Interviewer: The target is a PAS domain S-box protein from an Armatimonadota bacterium.

Target sequence: MDQKYETIIEDYLDPLAEYEQLFRTVFERSQDAVFVSEPDPEGAVIEANPAAAEMHGYSIEEFAKLKTSQLHPIESVHRAKAGLDRMLEGGWVEVEHEHIRKDGSRFPVLYRAGAVQYLGRKVILSFVRDLTSEKRVEDALLQCEMTLASWI

Starting antibody Fv, numbered sequentially along each chain: VH: EVQLVESGGGLVKPGGSLRLSCAASGFTFSSYWMNWVRQAPGKGLEWVGRIWSKSLDYPTDYAAPVKGRFTISRDDSKNTLYLQMNSLKSEDTAVYYCTTAEEDDDSFDPFAYWGQGTLVTVSS VL: QSVLTQPPSVSGAPGQRVTISCTGSSSNIGGGNYVYWYQQLPGTAPKLIIYGNDKRASGVPDRFSASKSGPSASLAITGLQAEDEADYYCQSYDSAHFYAAVFGTGTKVTVL

The two are predicted to dock like this:
């Protein structure tokens, strides 16, 4: 009885299982969009958190079937390729550009990404922050400054 | 001042091969992606494929009907785009145009410049 | 991969207004990709007339206008003139197929 109970406790306290659970909690509860994709220009999505899907207006099941090329317009292809090349050489990128939601609307994002090892191969780990609210506040402040300048 | 001139069209039997050329002038060729568009007689426009610029290391994309049979290449030193067509079929009969997108990556990527086209006829 | 659907023909008398519809899908027009319009006069290469959904190319008269709503786009020609008799094609890019270019089926405009 005591040995069986101790064995069960040791199995439930496995450090690898605890790290997996912590990672899953961080991944699933992050307010930032986080996803993993293939290391090529199409960038098929391998895994994504709920924030990534919600930010882009997809269900999690829909987002998991996307390619990262579907998240930005053709105009971004040069920046996307340059970023991919930098990531594959071991660097991390951080850029502001546009992403596209499921409904076709474009929105400003802060995109951060780098190449990491996953199951013995390189993949791209991406973090995305929606800048829509920040840009609206910035535009409102600029409009206010321009209005005040016109009264002076 | 921008010019695109296609050549190499002609009559070829089914299963045959043909190579088209597009000579470009009036812009920095190596900075532009290049496209092939075809139009069967009395029919609409159909995109055939493209080759990206030097900055992307020249990847190619193809429409499904031609994938595996057609090969797009370019020689930036000669300002020339190529289309190698193998295993030709009667449905490949069309006028073939080369066309390019605008240089400005911050703008929209329209097919702003077109050649006059070259006719390819595939018949037995 | 998919094709953009246009009516086969439209017609109008000189001075009238005609419109040409262009219907795509969620992976092209509905997926945030821009719509482009081309005019093809008989026996000539296509010519760009509209880019970026609604912007006229250089030298295109202001009687040409265009718009986009959801997966659909429209080209309007007001003050129809004889030289407007041509084939018109819409075009977009399909994000599901790595920006494959997709043309409309084409519309013949006839001036009565």
């Amino acid at each position: 009885m005591d040995q069986k109970y101790e064995t069960i406790i040791e199995d439930y306290l496995d450090p690898l299982a605890e790290y997996e659970q912590l990672f899953r909690t961080v991944f699933e509860r992050s307010q930032d969009a986080v996803f993993v994709s293939e290391p090529d220009p199409e960038g098929a999505v391998i895994e994504a958190n709920p924030a990534a899907a919600e930010m882009h207006g997809y269900s999690i099941e829909e987002f998991a079937k996307l390619k990262t090329s579907q998240l930005h317009p053709i105009e971004s292809v040069h920046r996307a390729k340059a970023g991919l090349d930098r990531m594959l050489e071991g660097g991390w990128v951080e850029v502001e550009h546009e992403h596209i939601r499921k409904d076709g609307s474009r929105f400003p994002v802060l995109y951060r990404a780098g190449a990491v090892q996953y199951l013995g191969r390189k993949v791209i780990l991406s973090f995305v922050r929606d800048l829509t609210s920040e840009k609206r506040v910035e535009d409102a402040l600029l409009q206010c400054e321009m209005t005040l300048a016109s009264w002076i | 001042e921008v010019q695109l001139v296609e050549s190499g069209g002609g009559l070829v039997k089914p299963g045959g091969s043909l190579r088209l050329s597009c000579a470009a002038s009036g812009f920095t060729f190596s900075s532009y992606w290049m496209n092939w568009v075809r139009q069967a007689p009395g029919k609409g426009l159909e995109w055939v494929g493209r080759i990206w610029s030097k900055s992307l290391d020249y990847p190619t994309d193809y429409a499904a009907p031609v994938k595996g049979r057609f090969t797009i290449s370019r020689d930036d030193s000669k300002n020339t785009l190529y289309l190698q067509m193998n295993s030709l079929k009667s449905e490949d009969t069309a006028v073939y145009y080369c066309t390019t997108a605008e240089e400005d990556d911050d703008s929209f990527d329209p097919f702003a410049y077109w050649g006059q086209g070259t006719l390819v006829t595939v018949s037995s | 991969q998919s094709v953009l659907t246009q009516p086969p023909s439209v017609s109008g008398a000189p001075g009238q207004r005609v419109t040409i519809s262009c219907t795509g899908s969620s992976s092209n027009i509905g997926g945030g990709n821009y719509v482009y319009w081309y005019q093809q006069l008989p026996g000539t290469a296509p010519k760009l007339i509209i880019y970026g959904n609604d912007k006229r190319a250089s030298g295109v008269p202001d009687r040409f206008s265009a718009s986009k709503s959801g997966p659909s786009a429209s080209l309007a020609i007001t003050g129809l003139q004889a030289e407007d008799e041509a084939d018109y094609y819409c075009q977009s890019y399909d994000s599901a197929h790595f920006y494959a270019a997709v043309f409309g089926t084409g519309t013949k405009v006839t001036v009565l």

Designer: Every structure and binding effect here is a computational prediction, not a measurement.

Interviewer: The first round changes heavy Phe108 to His. Is that better, worse or the same for binding?

Designer: The same, by prediction. Either ring in CDR-H3 only grazes the target's Glu75. New light-chain contacts with the target's Gly104 and Val77 bring no clear benefit, so Phe stays.

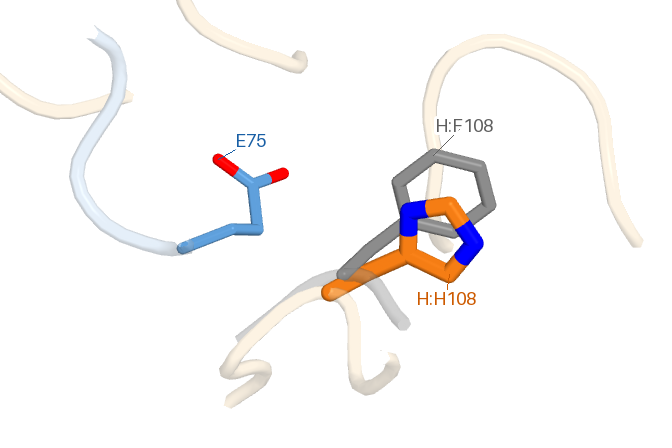
Heavy Phe108 to His beside target Glu75, with the old side chain gray, the new one orange and target residues blue. These views use one predicted model apiece and draw its polar contacts as dashes; the description keeps to bonds found in a majority of the models.

Interviewer: Would light Tyr34 to His leave the antibody binding any differently?

Designer: Essentially no differently, as modelled. In CDR-L1, Tyr rests against the target's Glu75 and Arg106 and hydrogen-bonds to the arginine. His hydrogen-bonds to both and still leans on Arg106. One polar ring seems able to replace another, and Tyr remains.

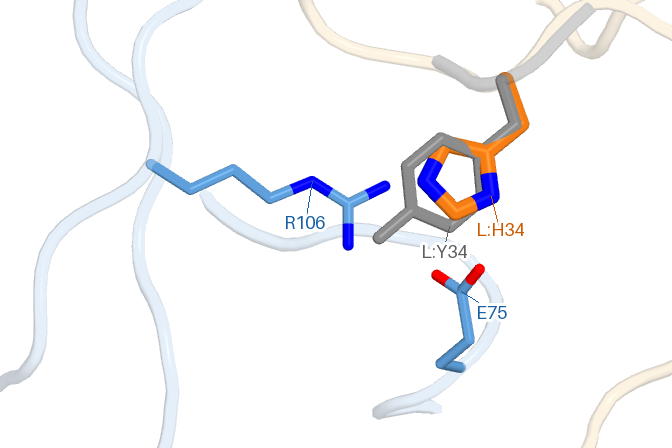
Light Tyr34 to His, with target Glu75 and Arg106.

Interviewer: Does light Tyr99 to Phe strengthen the hold on the target?

Designer: Yes, predicted binding strengthens. This CDR-L3 tyrosine lies against the target's Ser69, His72, Pro73 and Ile74, hydrogen-bonding to Ser69 and His72. Phe gives up those bonds, keeps the packing and also reaches Val77. Elsewhere, heavy Asp105 comes away from the target's His78, and heavy Asp106 loses its salt bridge to Arg79. I infer that this largely nonpolar patch suits a plain ring more than a buried hydroxyl. The variant becomes the working design.

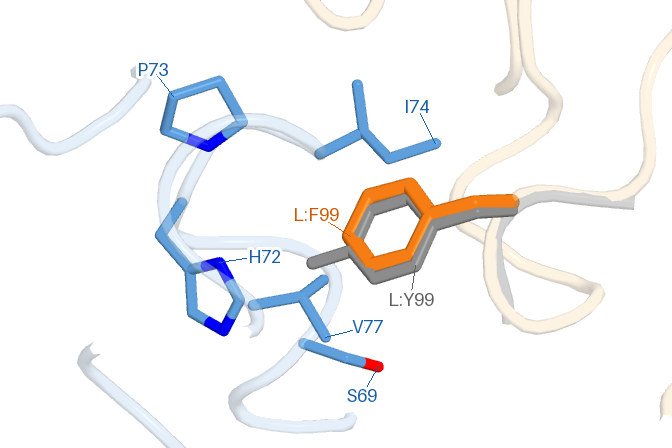
Light Tyr99 to Phe, with target Ser69, His72, Pro73, Ile74 and Val77.

Interviewer: Is that design improved by light Gly32 to Gln?

Designer: It appears not; predicted binding is far worse. The backbone of this CDR-L1 glycine hydrogen-bonds to the target's Arg106. With Gln, no reliable bound arrangement emerges. The loop may lack room for the side chain, or need a bend that glycine makes easily.

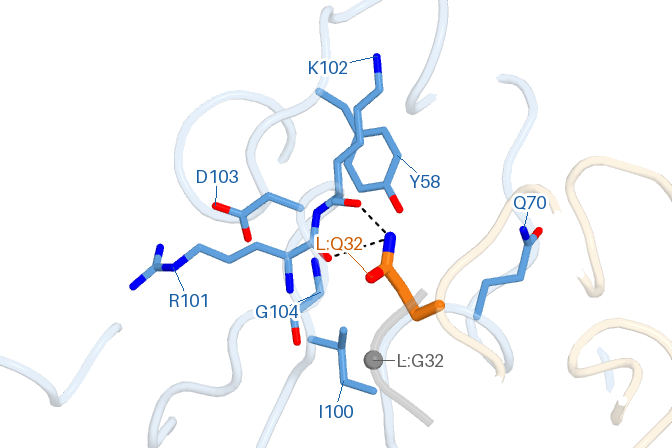
Light Gly32 to Gln, with target Tyr58, Gln70 and Ile100 through Gly104.

Interviewer: Which describes light Tyr93 to Ser, a stronger binder or a weaker one?

Designer: A much weaker one, the prediction says. The CDR-L3 tyrosine presses against the target's Ile74, which little Ser hardly reaches. The antibody shifts position, and heavy Ser55 loses its hydrogen bond to the target's His78. The ring probably helps seat the whole interface.

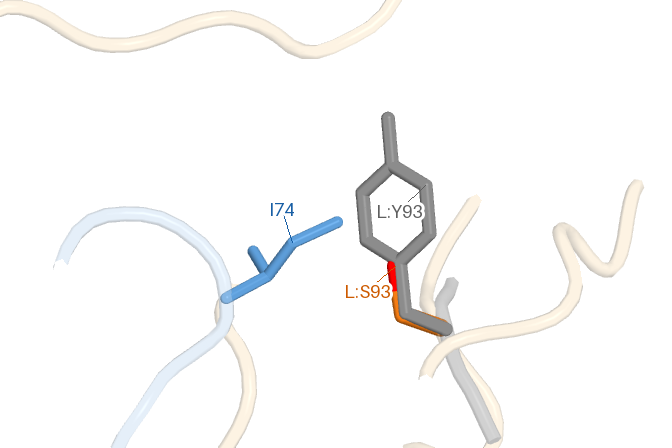
Light Tyr93 to Ser, with target Ile74.

Interviewer: How does light Asn33 to His compare with the working design?

Designer: It is predicted to bind about the same. Asn, in CDR-L1, hydrogen-bonds to the backbone of the target's Ile74, whereas His just brushes His72, Pro73, Ile100 and Arg106. That bond may be dispensable, or the light contacts may compensate. Asn stays.

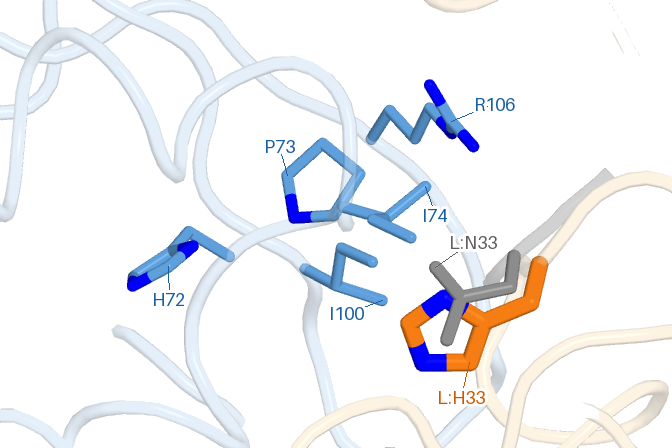
Light Asn33 to His, with target His72, Pro73, Ile74, Ile100 and Arg106.

Interviewer: Would light Tyr93 to Asp make any difference?

Designer: Yes, it is expected to bind far more weakly, and it finds no convincing placement on the target. Asp removes the ring that covers the target's Ile74 and offers that greasy side chain a charge. Since Ser also fares badly, losing the ring is the likely common cause.

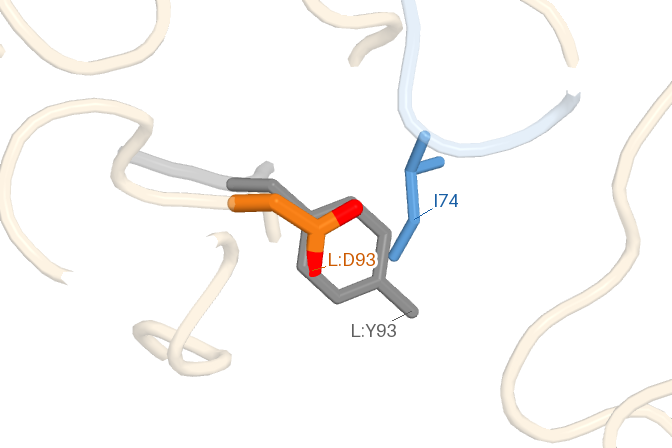
Light Tyr93 to Asp, with target Ile74.

Interviewer: Does light Gly31 to Val tighten the grip?

Designer: No, computed binding gets much weaker. This CDR-L1 glycine skims the target's Ile100 and Gly104, and with Val the complex cannot be placed with confidence. A branched side chain may crowd that approach or distort the loop.

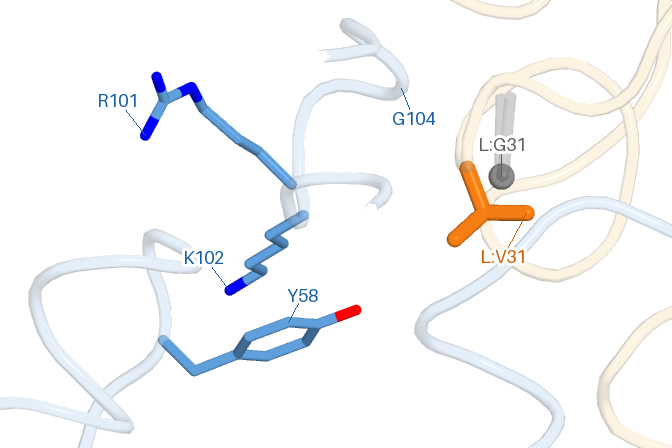
Light Gly31 to Val, laid onto the earlier design's pose, with target Tyr58, Arg101, Lys102 and Gly104.

Interviewer: Is the antibody improved by light Tyr34 to Leu?

Designer: Apparently not; predicted binding worsens sharply, leaving no trustworthy picture of the complex. Leu has neither Tyr's flat ring to lay against the target's Glu75 and Arg106 nor any group for the hydrogen bond. Given that His is tolerated, these charged neighbours seem to want a polar ring.

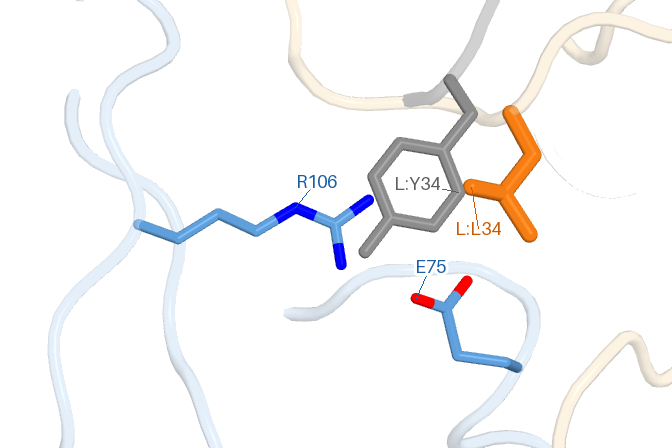
Light Tyr34 to Leu, with target Glu75 and Arg106.

Interviewer: Is heavy Asp105 to Tyr a stronger binder or a weaker one?

Designer: A weaker one, as modelled. Asp, in CDR-H3, sits at the fringe of the target's Glu75 and Arg79, while Tyr makes no lasting contact. The old contacts are faint, but a negative charge near Arg79 may be useful.

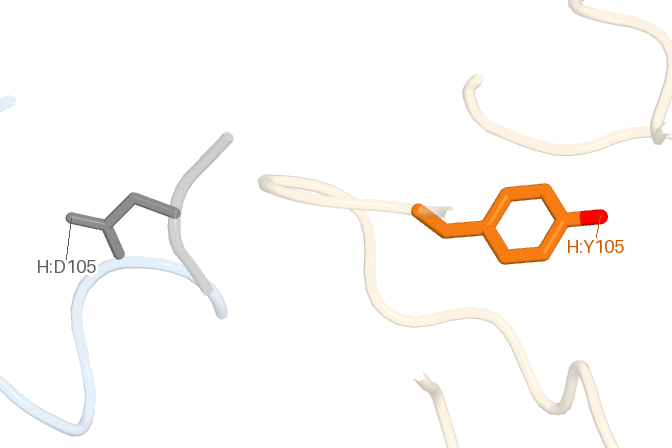
Heavy Asp105 to Tyr, with the old binder laid onto the new pose and no target residue close enough to draw.

Interviewer: Is heavy Ala112 to Gln better, worse or the same?

Designer: The same, computationally. Neither residue at this CDR-H3 position steadily touches the target, so the longer polar side chain presumably has little to gain or disturb. Ala is retained.

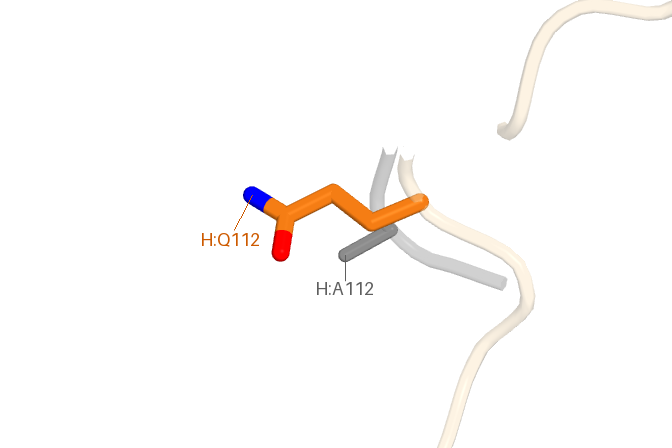
Heavy Ala112 to Gln, with no target residue close enough to draw.

Interviewer: Would heavy Glu103 to Asp alter binding?

Designer: Not appreciably, in the prediction. Glu, in CDR-H3, hydrogen-bonds to the target's His78. The shorter Asp does too, adding a backbone hydrogen bond and some packing there. Either acid seems to serve, and the working design keeps Glu.

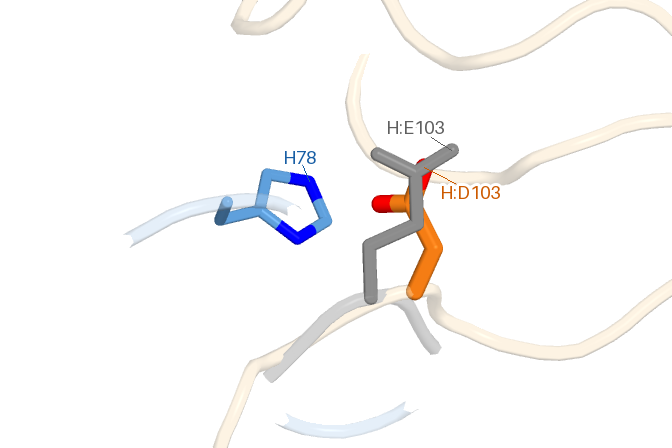
Heavy Glu103 to Asp, with target His78.

Interviewer: Does heavy Ser53 to Lys strengthen the hold?

Designer: No, modelled binding becomes far weaker. Ser, in CDR-H2, lightly touches the target's His78, and Lys keeps no stable contact. Heavy Ser55 loses its bond to His78, heavy Leu56 leaves the target's Lys81 and light Tyr34 leaves Glu75, although light Phe98 picks up Lys81. A long positive side chain may unsettle the loop beside this basic stretch of target helix.

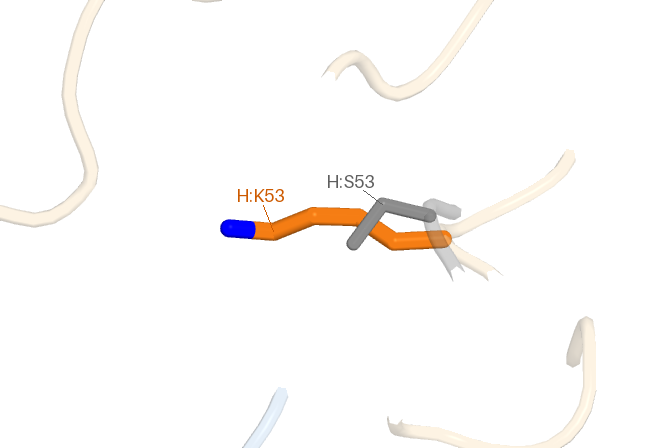
Heavy Ser53 to Lys, with the old binder laid onto the new pose and no target residue close enough to draw.

Interviewer: Is the working design improved by light Gly31 to Leu?

Designer: It appears not; predicted binding worsens, though less than with Val. Where Gly skims the target's Ile100 and Gly104, Leu settles against Gln70. Light Gly32 loses its bond to the target's Arg106, light Tyr34 its packing on Glu75, and heavy Ser55 its bond to His78. Both substitutions suggest that bulk here disturbs how CDR-L1 sits.

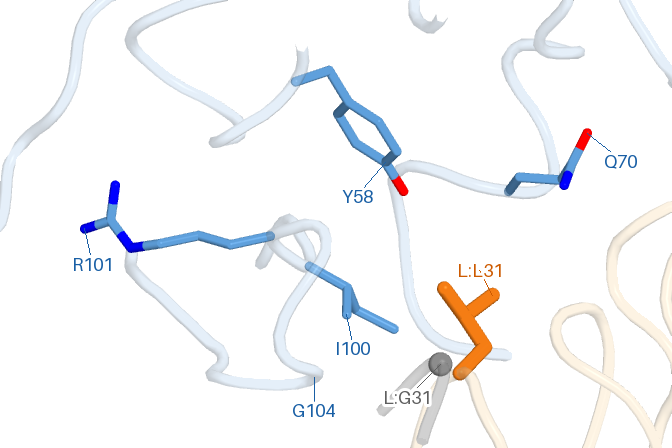
Light Gly31 to Leu, with target Tyr58, Gln70, Ile100, Arg101 and Gly104.

Interviewer: And heavy Ala101 to Gly: stronger or weaker?

Designer: Stronger, by prediction, so it is carried forward. Neither residue holds a contact with the target, so contacts do not explain the gain. Removing a methyl at the base of CDR-H3 might let the loop settle more comfortably.

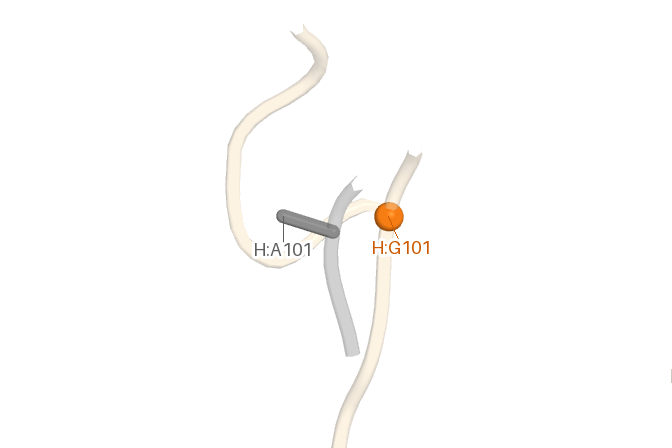
Heavy Ala101 to Gly, with no target residue close enough to draw.

Interviewer: Which design comes out best overall?

Designer: The one combining light Tyr99 to Phe with heavy Ala101 to Gly. It is predicted to bind far better than the start, with moderate confidence in the modelled interface.

Final sequence: VH: EVQLVESGGGLVKPGGSLRLSCAASGFTFSSYWMNWVRQAPGKGLEWVGRIWSKSLDYPTDYAAPVKGRFTISRDDSKNTLYLQMNSLKSEDTAVYYCTTGEEDDDSFDPFAYWGQGTLVTVSS VL: QSVLTQPPSVSGAPGQRVTISCTGSSSNIGGGNYVYWYQQLPGTAPKLIIYGNDKRASGVPDRFSASKSGPSASLAITGLQAEDEADYYCQSYDSAHFFAAVFGTGTKVTVL

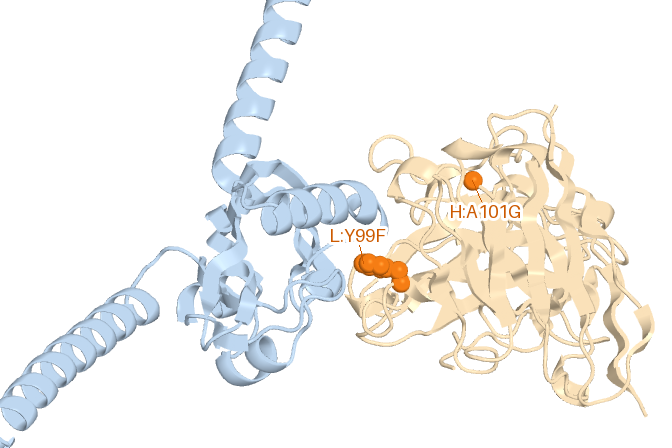
The whole final complex, with the target pale blue, the binder pale orange and side chains that differ from the start as orange spheres.

Interviewer: What does this target want from a binder?

Designer: The predictions favor aromatic rings around the target's Ile74 and Val77. Light Tyr93 and Phe99 supply them, with Phe preferred to Tyr at 99. Heavy Trp33, Trp52 and Phe108 join in, though the tryptophans are untested and His can replace Phe108.

The target's Glu75 and Arg106 suit a hydrogen-bonding ring at light 34. Glycines at light 31 and 32 appear to let that loop approach closely and bond to Arg106 through its backbone.

Along the target's helix, His78 takes hydrogen bonds from heavy Ser55 and an acid at heavy 103, while Arg79 forms a salt bridge with heavy Asp105 in the final model. Behind the interface, Gly is favored at heavy 101.

The predictions argue against bulk at light 31 or 32, small polar or acidic residues at light 93, Leu at light 34, Lys at heavy 53 and Tyr at heavy 105. Extra contacts alone do not guarantee stronger predicted binding.